A two-helix minibinder against a Bacteroides head-tail connector protein

The target was a Bacteroides head-tail connector protein, or possibly one domain of it: MSELRVVTLDELKAQMRVDFEDEDDIITLYGSAAEDAIIEGTHRTLDELKRMGYAEKNGGSQEGELFPDRLKLAILILAAHNYRNREPVASVAQNSVPYSLEVYCKPYRKLTDREV

The starting design was a 70-residue minibinder: SKKMKRIIKQPKLIIQTIFDDIEAYKQIKIDGKKYGLSEKEVKKFQKSVIKSLPFILKEQLKDLEEILNQ

Here is the predicted structure of the unmutated complex.
Amino acid sequence: MSELRVVTLDELKAQMRVDFEDEDDIITLYGSAAEDAIIEGTHRTLDELKRMGYAEKNGGSQEGELFPDRLKLAILILAAHNYRNREPVASVAQNSVPYSLEVYCKPYRKLTDREV
Amino acid sequence: SKKMKRIIKQPKLIIQTIFDDIEAYKQIKIDGKKYGLSEKEVKKFQKSVIKSLPFILKEQLKDLEEILNQ
């Protein structure tokens, strides 16, 4: 079973407006797939993103870890969107981030020379 | 040269980040209505977008510095 690295099951259920437990396993899979899609779209590691998020809230400090707020929002929106539209979980993990959510993620993308 | 063309592209991407951040600011209000975020939550996320920009740009400049030092 995939594990959540950023959002909680309670946060996912709140975003989806679900108050029952029958679908906890599948909701976790939607959440995990959304986390993968958003994090992979930045071309940065989870640890890198957490340092960036911490710095944003703590005057540039690199001493802690906190996932960036807007990326967490993007994860929750994506997971809830796909849950409501009954998208296959494997499709969510493999799909590019929808354009409306890309504006949240693009600023976090790692710049590379693309030859290595 | 081919390397110089890639390097020249990077400042354009950094400037585009400022525009993308402005679009993210606008999009949070749209998504707030669409996905049921409270006015307080929308303001929180919009403030976060503004506050984050200098630190995002700093990371992109580090990325560029790494490219130039290769």

The site centred on the target's Val103, Tyr104, Pro107 and Leu111, which lay under the binder's first helix. The second helix reached the target's Met52, Glu56 and Tyr108, while the target's Arg44, Arg70, Lys106 and Lys110 paired with acidic binder residues. All structures and binding effects here are model predictions, and experiments might show otherwise.

Computationally, the binder carrying Y35K bound less favorably than the starting design. The binder's Tyr35 had rested on the target's Ile77, whereas lysine reached Gln15 and Arg17 and came close to Arg84. Trading a hydrophobic contact for neighboring positive charges probably explained the loss.

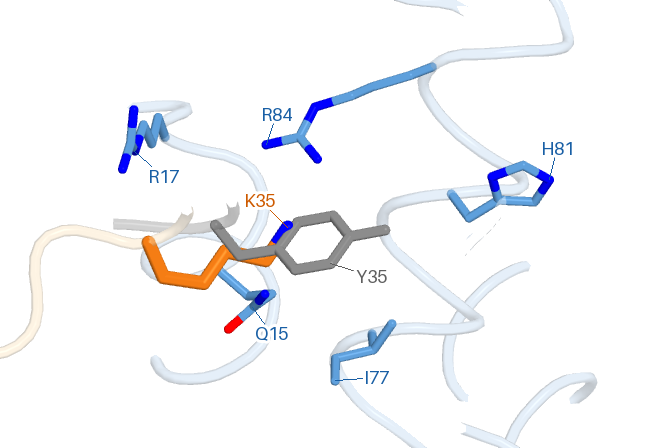
Y35K, with the old side chain in gray, the new in orange, and target residues including Gln15, Ile77 and Arg84 in blue. The close-ups each come from a single predicted structure, whose polar contacts are dashed; the description keeps to bonds found in a majority of the models.

As far as predicted binding went, R6V+I28V+S52Y was highly detrimental. The binder's Arg6 had hydrogen-bonded to the target's Asp113 backbone, Ile28 had touched Tyr104, and Ser52 had hydrogen-bonded to Arg70. The variant could not be placed reliably, so crowding by the new tyrosine was only one possible cause.

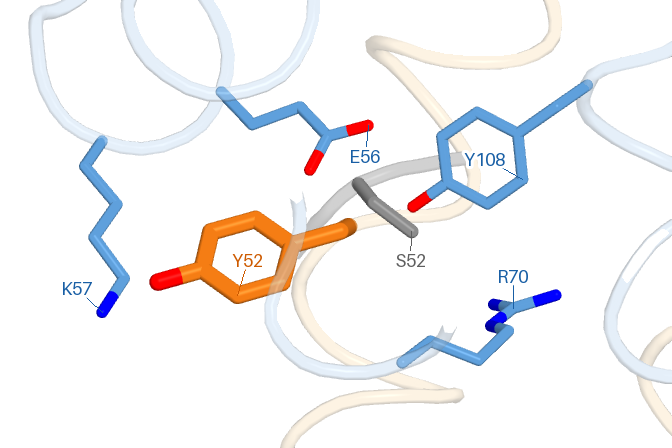
S52Y beside the target's Glu56, Lys57, Arg70 and Tyr108.

For modelled binding, F45L+F55V was beneficial, and both changes were kept. The binder's Leu45 retained the target's Asp69 but released Leu73. Val55 gave up Gly59 and Gly60 for Met52, plausibly a better hydrophobic partner, although neither change was tested alone.

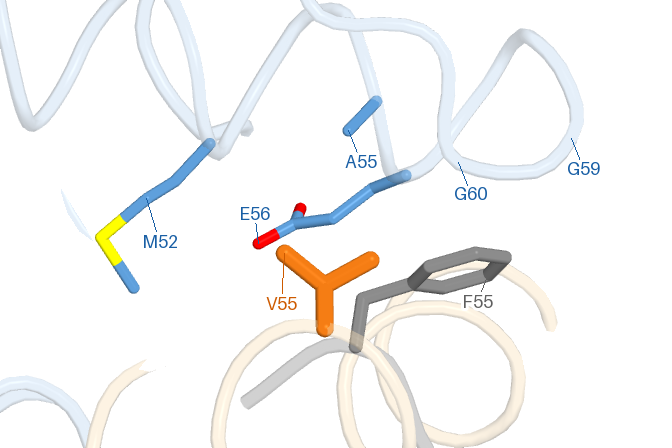
F55V among the target's Met52, Ala55, Glu56, Gly59 and Gly60.

The model indicated that Q60E weakened the interface of the best design so far. Glutamate still touched the target's Leu111 but lost the hydrogen bond to the Pro107 backbone. The likely reason was that a backbone carbonyl needs a donor, which an amide supplies and a carboxylate cannot.

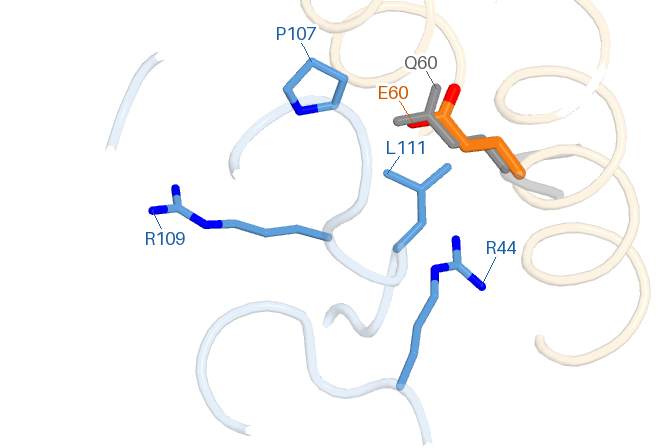
Q60E near the target's Arg44, Pro107, Arg109 and Leu111.

Predicted engagement of the target by the Q27K+K34R+E59D variant waned sharply. The binder's Lys27 lost touch with the target's Tyr104, and the shorter Asp59 dropped a hydrogen bond to Gln62. Position 34 had no lasting partner either way. Salt bridges to the target's Lys110 also disappeared, leaving several possible causes.

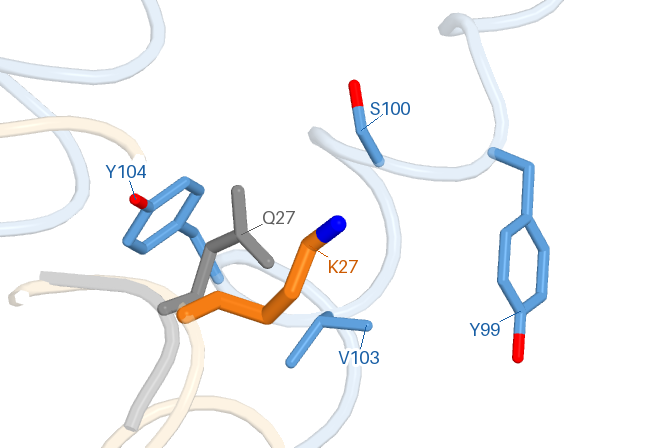
Q27K beside the target's Tyr99, Ser100, Val103 and Tyr104.

Introduced into the best design so far, K34Q+K51H+S52R produced a large loss in computed binding. The binder's Gln34 and His51 only grazed the target. Arg52 replaced serine's hydrogen bond to the target's Arg70 with a bulky positive group beside it, making repulsion a reasonable suspect.

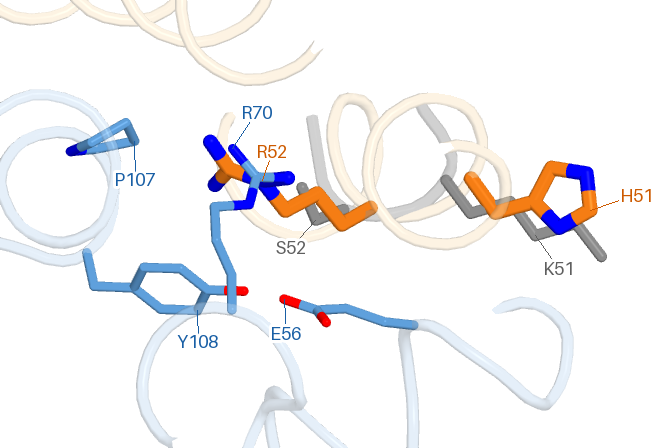
S52R and K51H near the target's Glu56, Arg70 and Tyr108.

Computationally, the binder carrying Y35T+E59L+D63E bound less well than the best design so far. Its Thr35 left the target's Ile77 for Gln15, and Leu59 could not hydrogen-bond to Gln62. Glu63 kept the salt bridge to Arg44 but not that to Lys110, suggesting that length mattered there as well as charge.

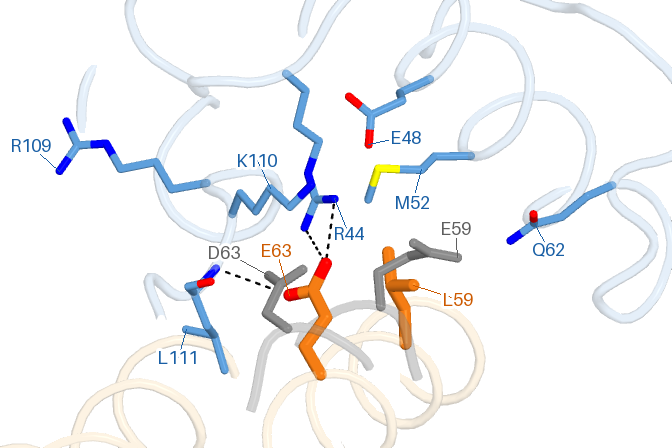
D63E and E59L with the target's Arg44, Met52, Gln62 and Lys110.

As far as predicted binding went, Q60K was beneficial, and it was carried forward. Lysine gave up contact with the target's Leu111 but extended glutamine's backbone hydrogen bonding from Pro107 to Lys106 and Arg109. Together with the glutamate result, this suggested a cluster of carbonyls suited to a donor.

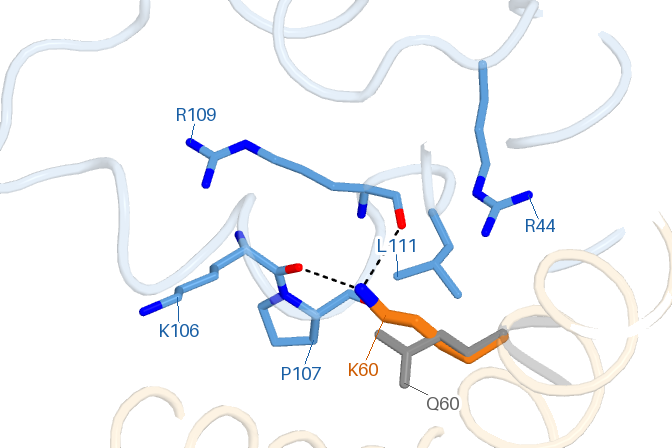
Q60K beside the target's Lys106, Pro107 and Arg109.

For modelled binding, D31Q+D63N+Q70E was very harmful. The binder's Asp31 had hydrogen-bonded to the target's Tyr104, and Asp63 had bridged Arg44 and Lys110, while Gln70 was peripheral. Neutralizing the aspartates may have been costly, but no dependable complex emerged to show it.

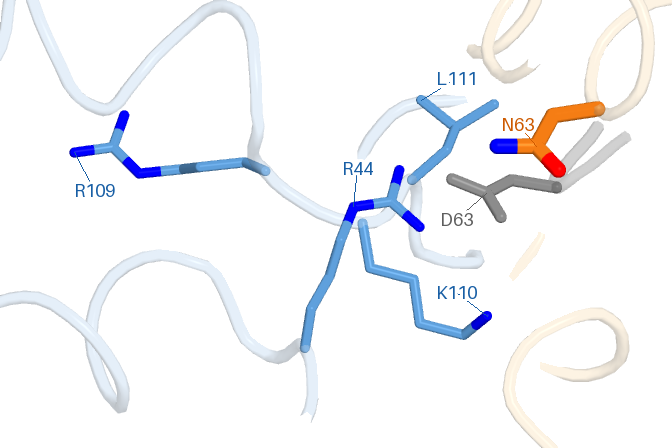
D63N, laid onto the earlier design's pose, near the target's Arg44 and Lys110.

According to the model, D31G+I56T greatly weakened the interface. The binder's Gly31 lost aspartate's contacts with the target's Ile77 and Tyr104, and glycine also tends to destabilize helices. Thr56 still met Pro107 and Tyr108, though with less hydrophobic surface. Either change could have contributed.

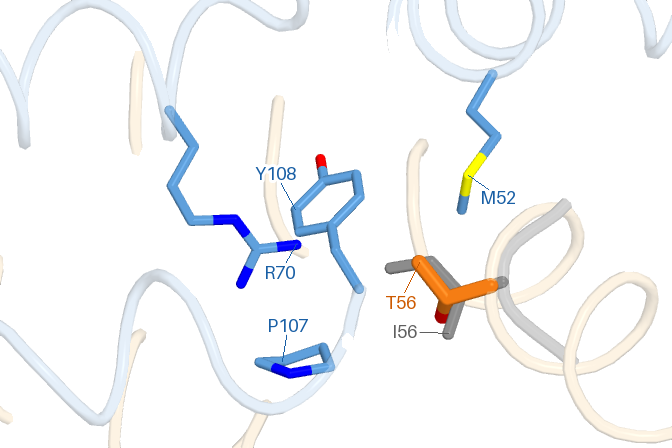
I56T beside the target's Pro107 and Tyr108.

Computed engagement by the Q27L+Y35F+I67L variant waned. Yet the binder's Leu27 and Phe35 kept their old partners and added the target's Tyr99 and Gln15, respectively, while Leu67 sat as isoleucine had. The binder's Lys44 drew near the target's Lys57, but otherwise the contacts offered little explanation.

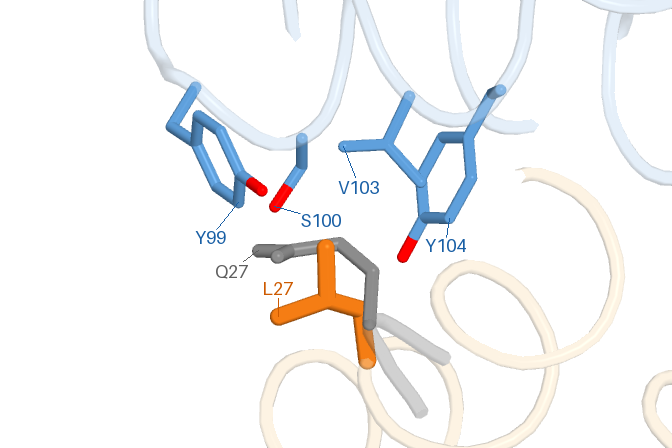
Q27L with the target's Tyr99, Ser100, Val103 and Tyr104.

Introduced at the next step, Y35E+E66L produced a large loss in predicted binding. It removed the binder's ring from the target's Ile77 and the acid that had paired with Lys110. Both losses may have mattered, but the variant's placement was too uncertain to read new contacts.

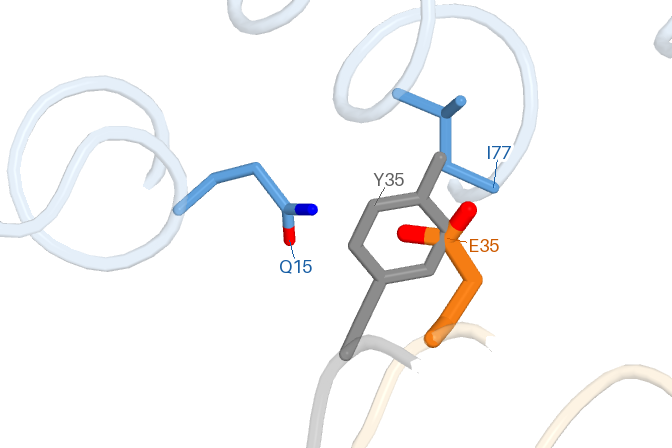
Y35E, laid onto the earlier design's pose, near the target's Gln15 and Ile77.

Computationally, the binder carrying E23N+Q27E bound far less favorably than the best design so far. Neither new residue held a lasting contact. The binder's Glu23 had only brushed the target's Val103, whereas Gln27 had lain against Val103 and Tyr104, so position 27 seemed the likelier cause.

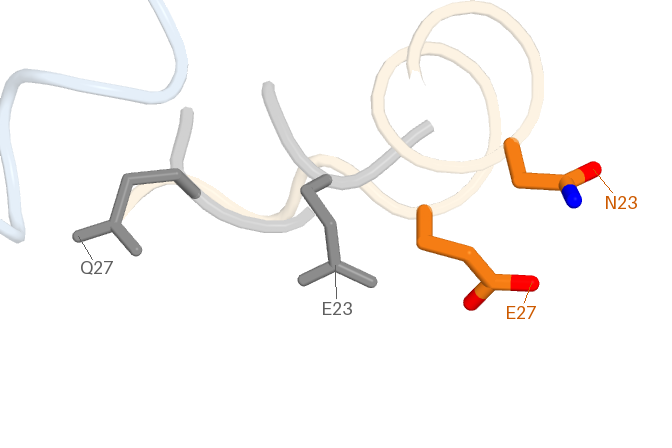
Q27E and E23N, with the old binder laid onto the new pose and no target residue near enough to draw.

As far as modelled binding went, K9L+P11I+D21N was beneficial, and all three changes were kept. The binder's Leu9 added the target's Leu111 to its contact with Val116, Asn21 replaced a salt bridge to Arg70 with a hydrogen bond, and Ile11 stayed off the interface. The binder's Arg6 gained hydrogen bonds to the target's backbone while Lys60 and Asp63 lost some. A better fit along the target's tail may have helped, but no change could be credited alone.

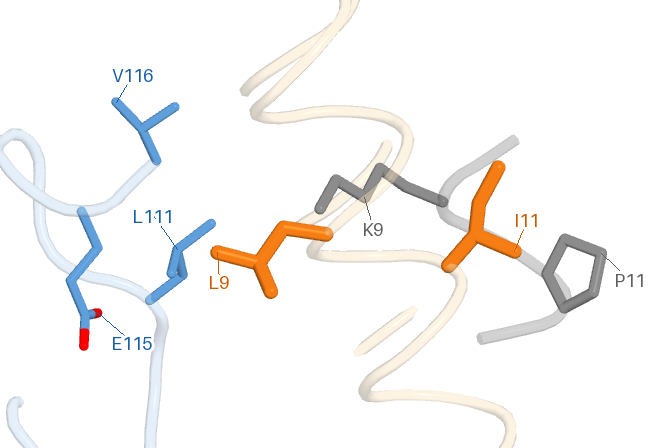
K9L and P11I, with the old binder laid onto the new pose, near the target's Leu111, Glu115 and Val116.

For predicted binding, A24Q+S48R+E59Q was very harmful, although each new residue formed hydrogen bonds. The binder's Arg48 left the target's Asp69 and approached the positive Lys57, while Gln59 lost the salt bridge that glutamate had by then formed with Arg44. These electrostatic costs may have outweighed the gains.

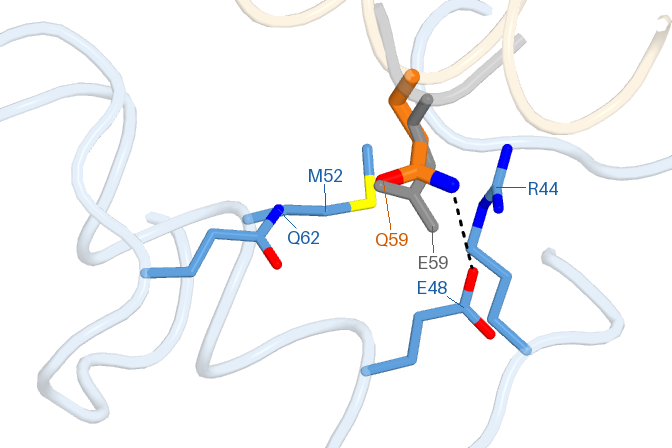
E59Q among the target's Arg44, Glu48, Met52 and Gln62.

In the model, L13M+V55Y left the interface about as strong as before, and it was not adopted. The binder's Met13 met the target's Leu111 more fully, while Tyr55 exchanged Met52 and Ala55 for Gly59 and Gly60. The effects may have been small or may have cancelled.

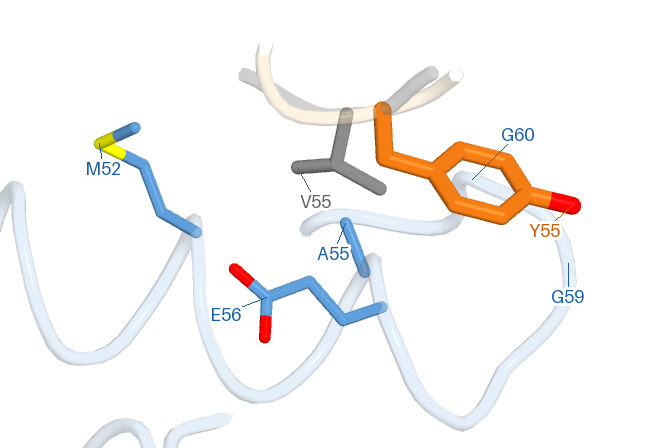
V55Y among the target's Met52, Ala55, Glu56, Gly59 and Gly60.

Predicted engagement by the D20Q variant persisted essentially unchanged, and the binder kept Asp20. Glutamine still lay against the target's Lys106 and Pro107 but lacked the salt bridge to Lys106. That charge pair apparently added little, unless a new hydrogen bond from the binder's Glu23 to Tyr99 compensated.

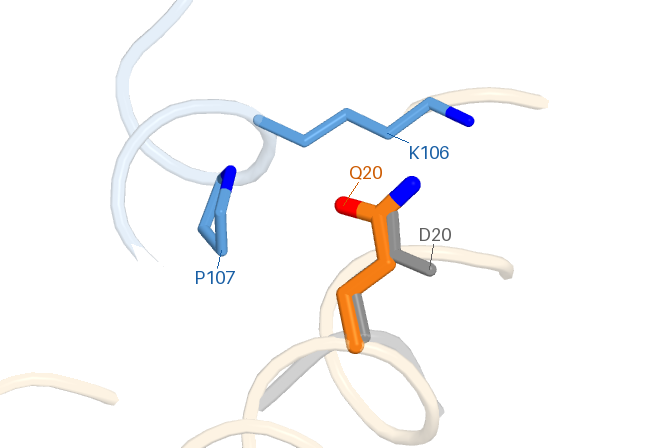
D20Q beside the target's Lys106 and Pro107.

Introduced into the best design so far, D31W+V55K produced a large loss in computed binding. The binder's Trp31 spread over the target's Leu73, Ile77, Ser100 and Tyr104 but lost the hydrogen bond to Tyr104, and Lys55 abandoned Met52 and Ala55. The binder's distant Arg6 also lost contacts, suggesting a wider shift.

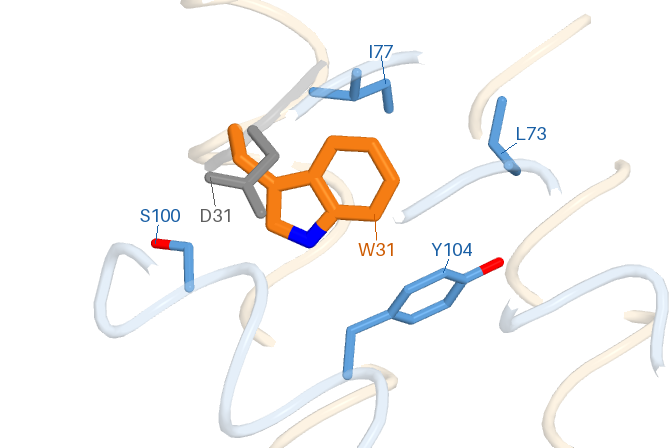
D31W, with the old binder laid onto the new pose, near the target's Leu73, Ile77, Ser100 and Tyr104.

The best design overall carried K9L+P11I+D21N+F45L+F55V+Q60K and was predicted to bind far better than the start: SKKMKRIILQIKLIIQTIFDNIEAYKQIKIDGKKYGLSEKEVKKLQKSVIKSLPVILKEKLKDLEEILNQ

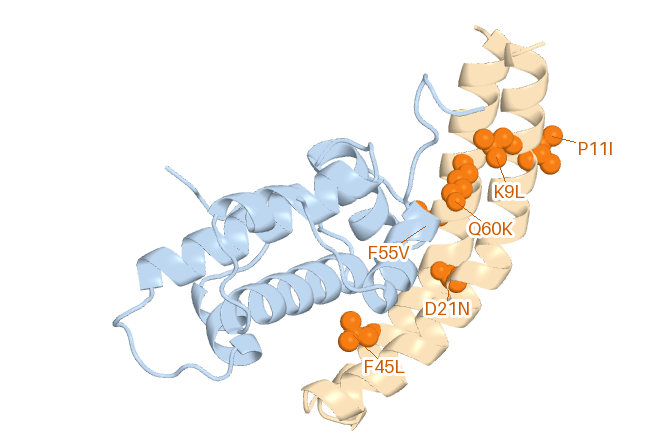
The whole final complex, with the target in pale blue, the binder in pale orange and the side chains that differ from the start as orange spheres.

On the binder's first helix, the predictions favored Gln27, Ile28 and Asp31 around the target's Tyr104, with Tyr35 against Ile77. They also favored Arg6 and a hydrophobic residue 9 along the target's tail, and accepted neutral amides at positions 20 and 21. On the second helix, they favored a small polar residue 52 beside the target's Arg70, aliphatic residues at 45, 55 and 56, and acids at 59, 63 and 66 facing Arg44 and Lys110. Position 60 called for a hydrogen-bond donor to the target's backbone, with lysine the best of those tried.

The predictions argued against putting positive charge near the target's Arg70, Arg84 or Lys57, placing an acid at binder position 60, or giving up a well-placed polar contact for bulk. Only positions 20, 35 and 60 were changed in isolation, so the other preferences remained inferences from combined changes.